An arginine gives this site its character: it is the one plainly charged side chain in a patch otherwise made of polar and greasy residues. It belongs to a bacterial Uma2 family endonuclease, and the sequence shown may be a single domain of that protein. The binder is a minibinder of 76 residues.

Target sequence: MLTVSPERIQLPPGSTVTLHYQTWDDYETLLTSRRDDAAIKIRFNAHTQQISIMAPMAGHGRRIDTLVDLVKALLRHQGRDWDSSHPVTLKRLREAGAEPNACFYIQNWQAVLGKERIDLATDPPPDLAIEMDLTSATDLEVYETLAVPEVWIYRQGQLMLYILTESGYDDRPTSLALPTVDVKALLPQYVERAWAAGSSVALREFEQHL
Starting binder sequence: MPEFTFTFPDPEVPGSEDNVEELRELLEKGPKSQILFEEGDLRVTIIDEDSGIITEETFEAALDEAQKIYDLLFKK

The predicted pose of the binder on its target:
């Protein structure tokens, strides 16, 4: 059993600790003890019996903010509906939990409207989850258990698109959620432009490009 | 036995062999550990052979050990 106060977890930015031989009850206890303003992210996978605790890298907050804005701008340009959340905790009761930087319901955008708590054992998953706070320790197996169709990993100026198949996640060049735009090539340019020149500048340039 | 794996994503290139003896002493006196470099990441596994459960104290001790190993390897 783990009895660690979340305020006492001080990892270098971008670092992860993995606790081995953990249970769902250990995971729930840790989540319950975490203050709402804690900067750490916590994941659990019953199949591996691991809890992972991660400290976000500096600058990821601004980059995720930009990336979400770009996705929303693209969806608005295409006249599509969506519902999104960031930050978000996704759970499948007693099986897995993860905290992607953002998620989007697009195909099923109405599926969880008005719900304060979502359990992916009974609710549909978001179409897209976005992860930015990763070392090489991202556990895509957690997202397989949550059955999220598409996971984006943005790291070191590159966007990877992982699409769920029968054999796990495949790295693909084209998004299922946003199939008509080469998001892998396009979005990193504007994320890094915003970092260098400002969020509003990059977003205005992106919208003009569309 | 509590087992912790710490992954540090931004290791600087080791710059000095001067810390090798200090690192050796740290590893000899500390808990059982494994050090792995993989694709730009430092992974340090700490195994607490003396405890049966994870407590705040055992977690903090493991983190401190892993942080010391990181510091000696990368001259923070």
């Amino acid at each position: 059993m783990l009895t660690v106060s979340p305020e006492r977890i001080q990892l270098p930015p971008g670092s992860t600790v993995t606790l081995h031989y953990q249970t769902w009850d250990d995971y729930e206890t840790l989540l319950t003890s975490r203050r709402d303003d804690a900067a750490i992210k916590i994941r659990f996978n019953a199949h591996t019996q691991q809890i992972s605790i991660m400290a976000p890298m500096a600058g990821h907050g601004r980059r995720i903010d930009t990336l979400v804005d770009l996705v929303k701008a693209l969806l608005r340009h295409q006249g599509r509906d969506w519902d999104s959340s960031h930050p978000v905790t996704l759970k499948r009761l007693r099986e897995a939990g993860a905290e992607p930087n953002a998620c989007f319901y697009i195909q099923n955008w109405q599926a969880v409207l008005g719900k304060e708590r979502i359990d992916l054992a009974t609710d549909p998953p978001p179409d897209l989850a976005i992860e930015m706070d990763l070392t090489s320790a991202t556990d895509l197996e957690v997202y397989e258990t949550l059955a999220v169709p598409e996971v984006w990993i943005y790291r070191q100026g590159q966007l990877m698109l992982y699409i769920l198949t029968e054999s796990g996640y495949d790295d693909r060049p084209t998004s299922l959620a946003l199939p008509t735009v080469d998001v892998k090539a396009l979005l990193p340019q504007y994320v890094e432009r915003a970092w260098a020149a400002g969020s509003s500048v990059a977003l205005r340039e992106f919208e003009q490009h569309l | 036995m509590p087992e912790f794996t710490f992954t540090f994503p931004d290791p600087e290139v080791p710059g000095s062999e001067d810390n090798v003896e200090e690192l050796r002493e740290l590893l000899e006196k500390g808990p059982k550990s494994q050090i792995l470099f993989e694709e730009g990441d430092l992974r340090v596994t700490i195994i607490d052979e003396d405890s049966g459960i994870i407590t705040e104290e055992t977690f903090e001790a493991a983190l401190d050990e892993a942080q010391k190993i990181y510091d000696l390897l990368f001259k923070k």

Structures and binding effects alike are computed here; none has been measured.

The arginine is target Arg8, on a helix. Beside it runs a target strand, Gly14 to His20, flanked by loops. In the starting model, the binder's first strand pairs with that target strand through the backbones of Glu3, Thr5 and Thr7, while Phe4, Phe6 and Phe8 supply aromatic surface. Binder Ile54, on a loop, rests on target Leu2 and Leu19. On the binder's second helix, Glu56 and Glu60 form salt bridges with Arg8, and Phe59 covers target Ile9 and Val17. The starting design is the first current lead.

## Thr5Val

Problem: Thr5 sits in the middle of the binder's first strand. What does the substitution Thr5Val do there?

Solution: The modelled interaction gets much weaker, so the current lead stays. Thr5 pairs by backbone with target Thr18 and also hydrogen-bonds to target His20. Val5 keeps the first contact and loses the second, probably because its side chain has no polar group to offer.

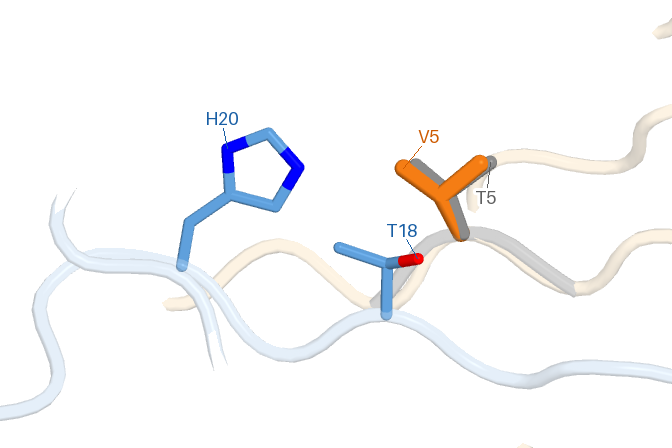
The Thr5Val substitution near target Thr18 and His20, with the old side chain in gray, the new one in orange and the target's residues in blue. Throughout, dashed lines are the polar contacts of just the one model drawn; the text follows the consensus of the predictions, so the two can differ.

## Met1Lys with Thr5Gln

Problem: If valine lacks polarity, does a polar side chain serve better? This variant joins Thr5Gln to Met1Lys, at the binder's first residue.

Solution: It falls far behind the current lead in the prediction, and neither substitution is kept. Gln5 holds the backbone pairing with Thr18 but, like valine, has no hydrogen bond to His20. Polarity alone apparently does not replace threonine. Lys1 only brushes target Tyr21, as Met1 did, and the pair cannot show how the loss divides.

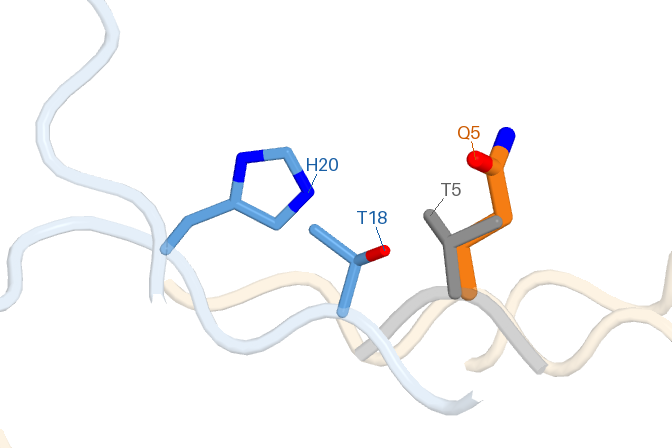
The Thr5Gln substitution, drawn with target Thr18 and His20.

## Pro2Thr

Problem: Pro2 lies near the start of the first strand, with no steady contact to the target. Can Pro2Thr matter?

Solution: Yes: the calculation favors it, and Pro2Thr joins the current lead. Thr2 has no steady target contact either; the changes appear around it. Binder Met1 now rests on target Tyr21, Ile53 reaches target Met1, and Ile54 pairs by backbone with target Met1. Perhaps the strand's end settles better without proline, whose backbone is unusually restricted, but the contacts do not prove it.

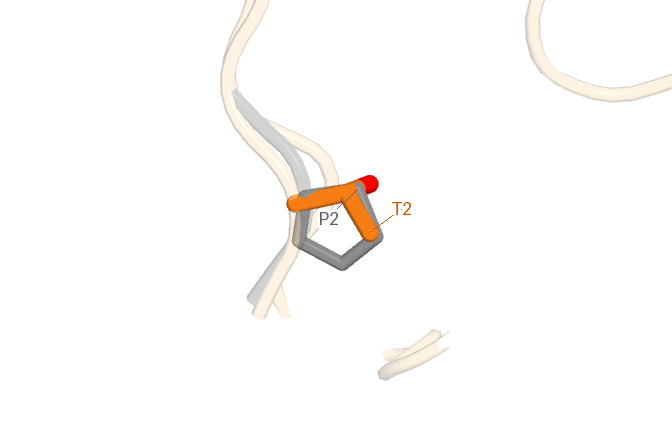
The Pro2Thr substitution, with no target residue close enough to be drawn.

## Glu3Lys

Problem: Glu3 is on the edge strand beside target His20 and Tyr21. What follows from reversing its charge with Glu3Lys?

Solution: The variant is strongly disfavored by the calculation, and the current lead is unchanged. Glu3 pairs by backbone with His20, lies against His20 and Tyr21, and hydrogen-bonds to Tyr21. With Lys3 the model finds no dependable placement, so no new contacts can be read. A positive charge may suit this spot poorly, though that is only an inference.

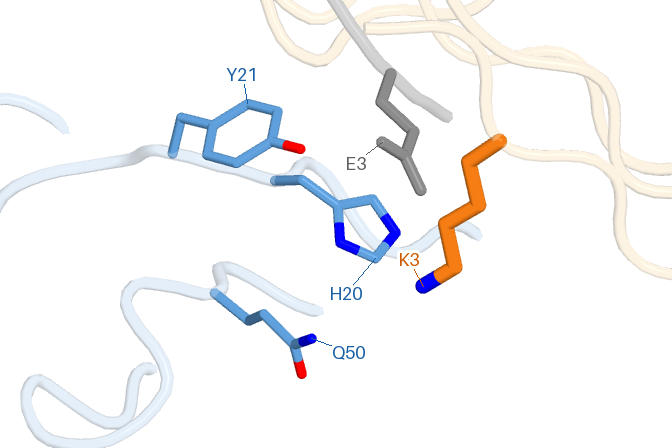
The Glu3Lys substitution laid onto the earlier design's pose, near target His20, Tyr21 and Gln50.

## Phe8Gln

Problem: Phe8 is an aromatic residue toward the far end of the first strand. Does the polar substitution Phe8Gln serve as well?

Solution: It comes out far behind in the prediction and is not carried forward. Phe8 rests against target Ser15, whereas the glutamine variant yields no trustworthy arrangement. Losing a large, nonpolar ring is a likely cause, even though its direct contact is modest.

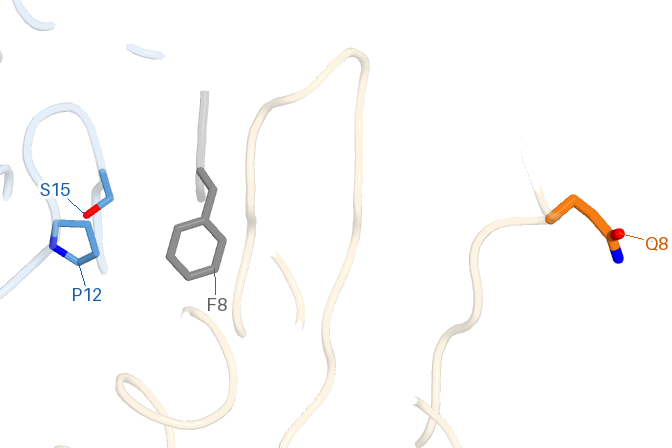
The Phe8Gln substitution laid onto the earlier design's pose, with target Pro12 and Ser15.

## Leu63Gln

Problem: Leu63 lies on the binder's second helix, at the margin of the interface. What happens with Leu63Gln?

Solution: The predicted interaction weakens greatly, and leucine stays in the current lead. Leu63 makes only light contact with target Gln10, Leu11 and Pro12, and the variant's position cannot be modelled with confidence. A polar side chain may fit poorly here, but such slight contacts do not explain so large a loss.

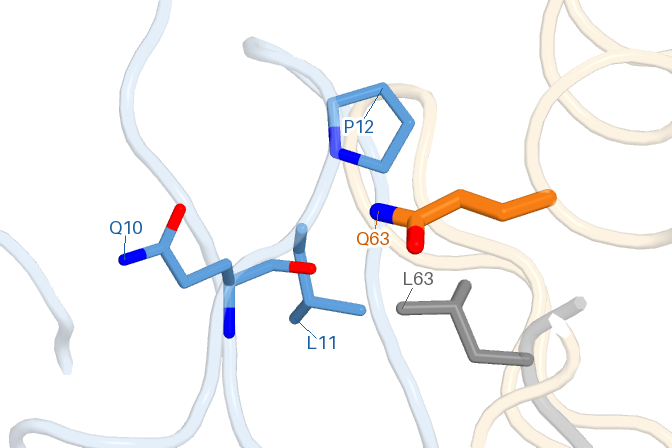
The Leu63Gln substitution laid onto the earlier design's pose, near target Gln10, Leu11 and Pro12.

## Glu3Tyr with Ile54Lys

Problem: This variant changes two places at once: Glu3Tyr on the first strand and Ile54Lys on the loop before the second helix. Does the interface accept both?

Solution: The pair is strongly disfavored by the calculation, and neither enters the current lead. Glu3 contributes its contacts to His20 and Tyr21; Ile54 lies on target Leu2 and Leu19 and bonds through its backbone to target Met1 and Thr3. No reliable pose emerges for the variant. A charged lysine is an unlikely match for the greasy surface under Ile54, but the blame cannot be divided.

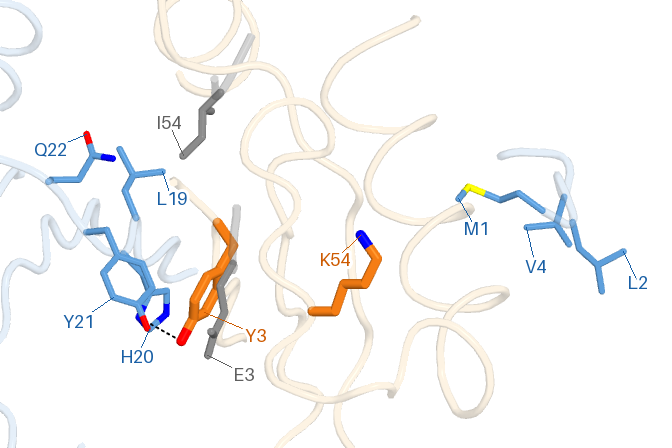
The Glu3Tyr and Ile54Lys substitutions, with target Leu2, Leu19, His20 and Tyr21 among the residues drawn.

## Ile54Leu

Problem: Isoleucine and leucine have the same atoms in a different branching. Are they interchangeable at loop position 54?

Solution: Not in this model: Ile54Leu comes out plainly behind, and Ile54 stays. Leu54 touches target Met1, Leu2, Leu19 and Gln22 only lightly, and the backbone bonds to Met1 and Thr3 are gone. Binder Glu60 gains a salt bridge with Arg8, evidently too little to compensate. Side-chain shape, rather than greasiness alone, seems to matter.

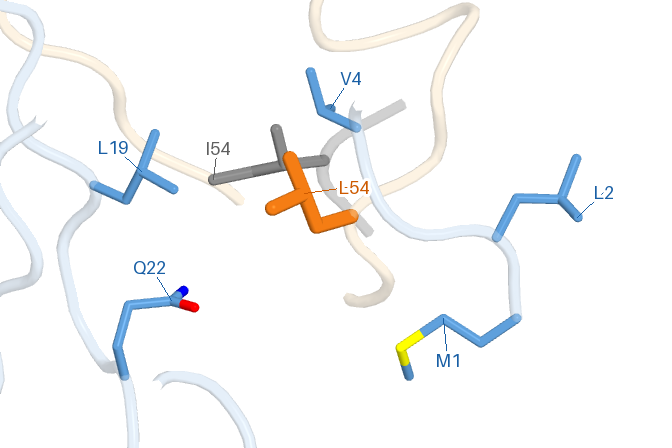
The Ile54Leu substitution, with target Met1, Leu2, Val4, Leu19 and Gln22.

## Arg43Leu

Problem: Arg43 sits on the binder's third strand, away from the central contacts. What does Arg43Leu change?

Solution: The prediction is essentially level, so the current lead keeps Arg43. The arginine grazes target Ser136, and Leu43 has no steady target contact. Little was there to lose, which fits the flat result.

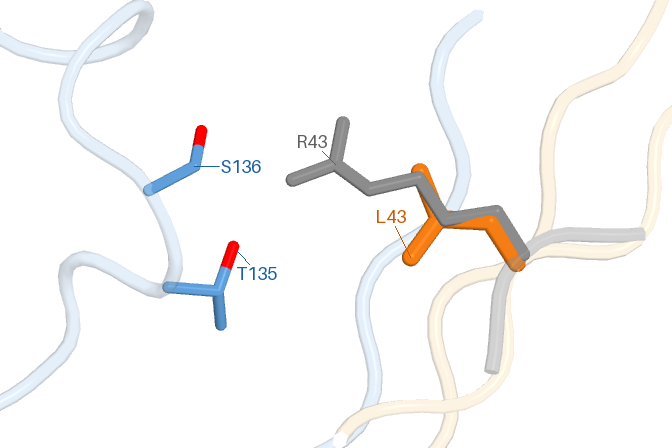
The Arg43Leu substitution, with target Thr135 and Ser136.

## Glu56Tyr

Problem: Glu56, on the second helix, faces the distinctive Arg8. Can an aromatic ring take over, as in Glu56Tyr?

Solution: The modelled interaction becomes far weaker, and Glu56 remains. Glutamate both lies on Arg8 and forms a salt bridge with it. Tyr56 covers target Val4 and Arg8 but carries no negative charge, so the salt bridge disappears, a probable source of the loss. Contacts also vanish from Phe6 to Leu11 and from Ile53 and Ile54 to target Met1.

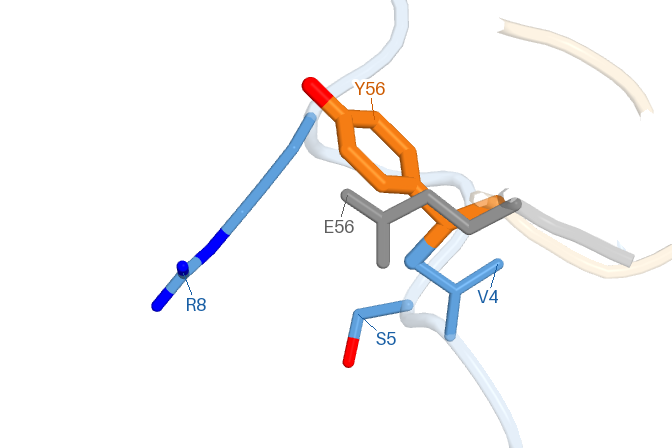
The Glu56Tyr substitution beside target Val4, Ser5 and Arg8.

## Thr5Val with Ile54Leu

Problem: Thr5Val and Ile54Leu now appear together. Does either make room for the other?

Solution: The combination falls far behind in the prediction, and the current lead keeps both original residues. The whole pose shifts: Val5 pairs with target Thr16 instead of Thr18, and binder Met1 pairs with His20 in place of Glu3. Leu54 gains packing on target Val17 and Leu19, and Thr2 also reaches Leu19. This added nonpolar contact does not rescue the variant.

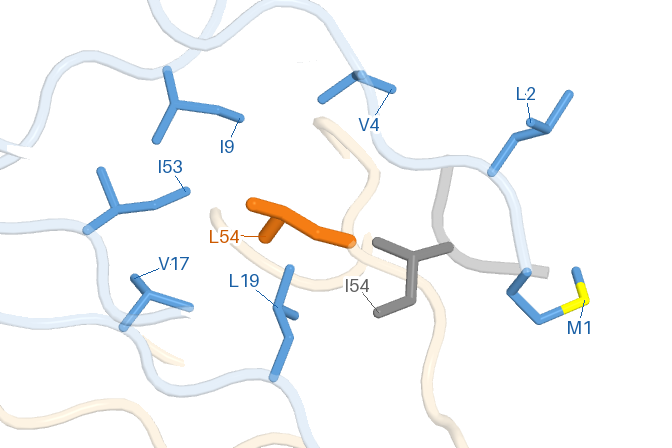
The Ile54Leu substitution in the paired variant, with target Val17 and Leu19 among the residues drawn.

## Leu63Phe

Problem: Position 63 has been tried with a polar residue. How does it take a larger nonpolar one, Leu63Phe?

Solution: The calculation disfavors it strongly, and Leu63 stays. Again the light contacts with target Gln10, Leu11 and Pro12 give way to a model without a confident placement. Phenylalanine's extra bulk may be the difficulty, but the contacts cannot confirm this.

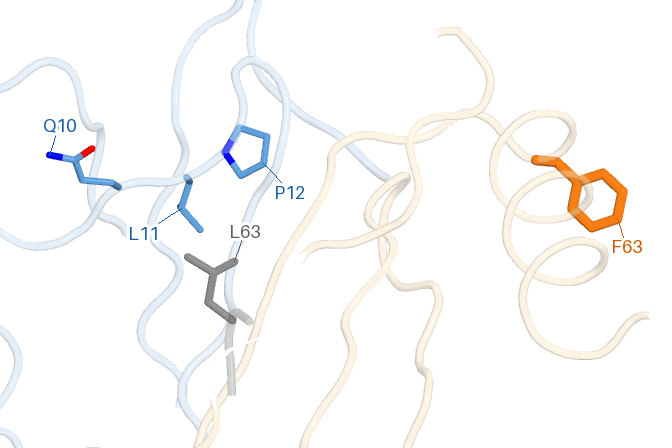
The Leu63Phe substitution laid onto the earlier design's pose, near target Gln10, Leu11 and Pro12.

## Glu3Gln with Asp41Gln

Problem: Two acids become neutral amides: Glu3Gln on the first strand and Asp41Gln on the third. Is their charge dispensable?

Solution: This pair comes out far behind, and both acids are retained. Glu3 holds its bonds and packing at His20 and Tyr21, while Asp41 only skims target Thr135 and Arg155. The variant gives no dependable pose, and with two substitutions made together the cause stays open.

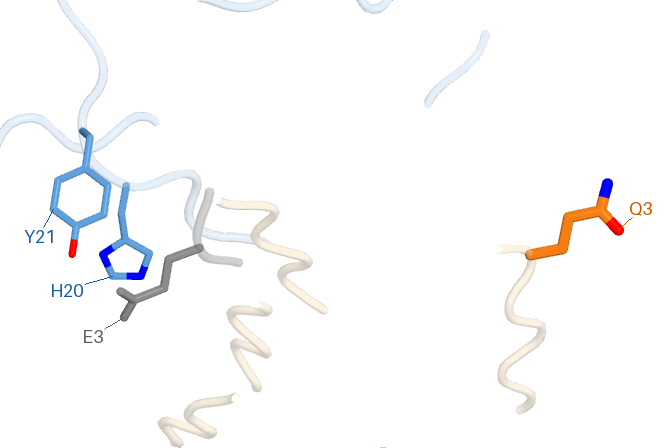
The Glu3Gln substitution laid onto the earlier design's pose, with target His20 and Tyr21.

## Glu39Lys

Problem: Glu39 is on a peripheral loop. Does the charge reversal Glu39Lys register there?

Solution: Hardly: the predicted interaction is about the same, and Glu39 stays in the current lead. Glu39 lightly touches target Ser136 and Ala137; Lys39 keeps only the touch on Ser136. Binder Arg43 gains a salt bridge with target Asp139, without a clear benefit.

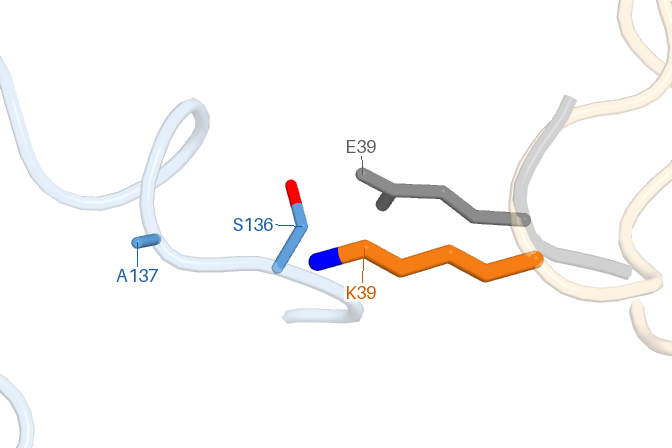
The Glu39Lys substitution near target Ser136 and Ala137.

## Arg43Leu with Glu56Asp

Problem: Arg43Leu returns, now beside Glu56Asp, which shortens the acid facing Arg8 while keeping its charge. What does the pair do?

Solution: It comes out ahead in the prediction, and both substitutions enter the current lead. Asp56 keeps the salt bridge with Arg8, adds packing on target Val4 and Ser5, and hydrogen-bonds to both the backbone and side chain of Ser5. Glu60 also gains a salt bridge with Arg8. Since Arg43Leu alone was neutral, the gain probably comes mainly from Asp56, whose shorter acid seems to suit this corner.

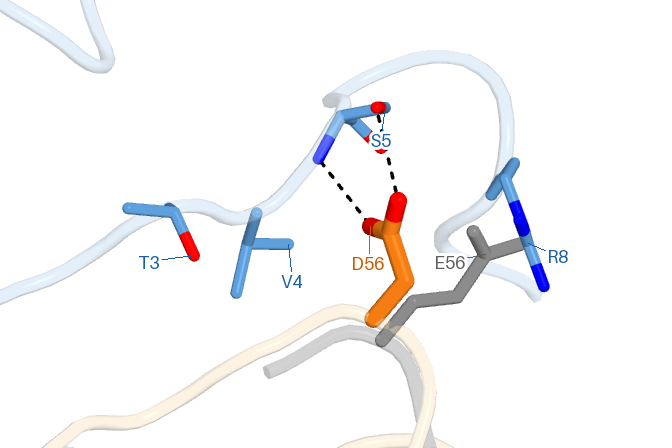
The Glu56Asp substitution, with target Thr3, Val4, Ser5 and Arg8.

## Glu3Leu

Problem: Position 3 now receives a nonpolar residue, Glu3Leu. Does the strand need an acid here?

Solution: The calculation puts the two about level, so the current lead keeps Glu3. Leu3 retains the backbone pairing with His20 and the packing on His20 and Tyr21, losing only the hydrogen bond to Tyr21. The retained contacts probably offset that loss, so a negative charge does not look essential.

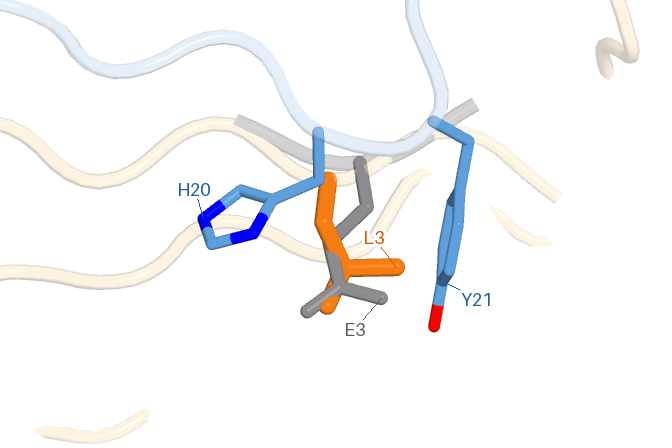
The Glu3Leu substitution against target His20 and Tyr21.

## Phe8Ser

Problem: Phe8 has been replaced by a long polar residue; what about a small one, Phe8Ser?

Solution: The modelled interaction again weakens greatly, and Phe8 stays. In the current lead it only lightly touches target Pro12 and Ser15; Ser8 touches Ser15 alone. The pose shifts, with Phe6 trading its packing on Leu11 and Val17 for Ser15, and Pro9 losing Ser15. The missing aromatic bulk is a plausible cause.

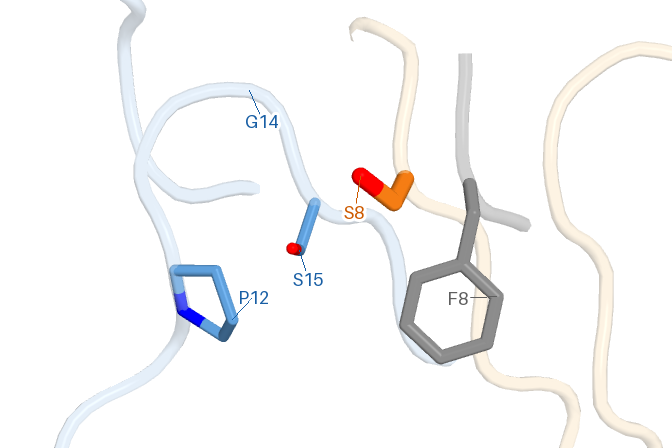
The Phe8Ser substitution, with target Pro12, Gly14 and Ser15.

## What this target wants from a binder

The overall best design carries Pro2Thr, Arg43Leu and Glu56Asp, and is predicted to be far better than the start.

Final binder sequence: MTEFTFTFPDPEVPGSEDNVEELRELLEKGPKSQILFEEGDLLVTIIDEDSGIITDETFEAALDEAQKIYDLLFKK

The predictions favor a first strand that pairs with target Thr16, Thr18 and His20. Threonine suits position 5, where its hydrogen bond to His20 is lost with valine or glutamine, though glutamine was tried only beside Met1Lys. Position 3 accepts glutamate or leucine but not lysine; tyrosine and glutamine there remain unresolved, each having come with a second substitution. Position 8 favors phenylalanine over glutamine or serine, and threonine is preferred to proline at position 2.

Opposite Arg8, position 56 calls for a negative charge, with aspartate apparently better than glutamate and tyrosine much worse. Position 54 favors isoleucine over leucine, and position 63 favors leucine over both glutamine and phenylalanine, for reasons the contacts leave unclear. The edge positions 39 and 43 are tolerant, so changes there promise little by themselves. Above all, the predictions advise against giving up the His20 hydrogen bond or the Arg8 salt bridge for extra greasy contact.

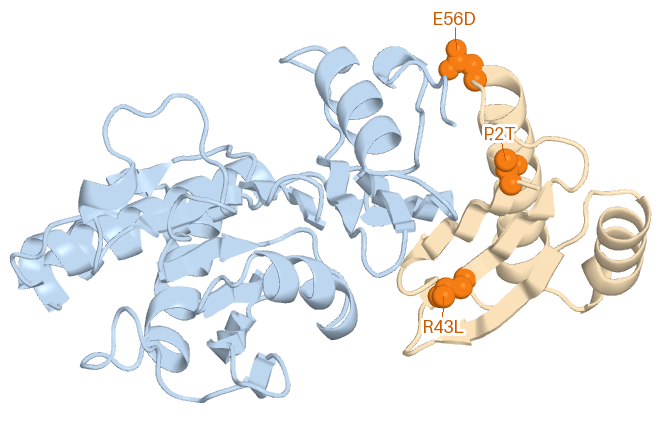
The whole final complex, with the target in pale blue, the binder in pale orange and the side chains that differ from the start as orange spheres.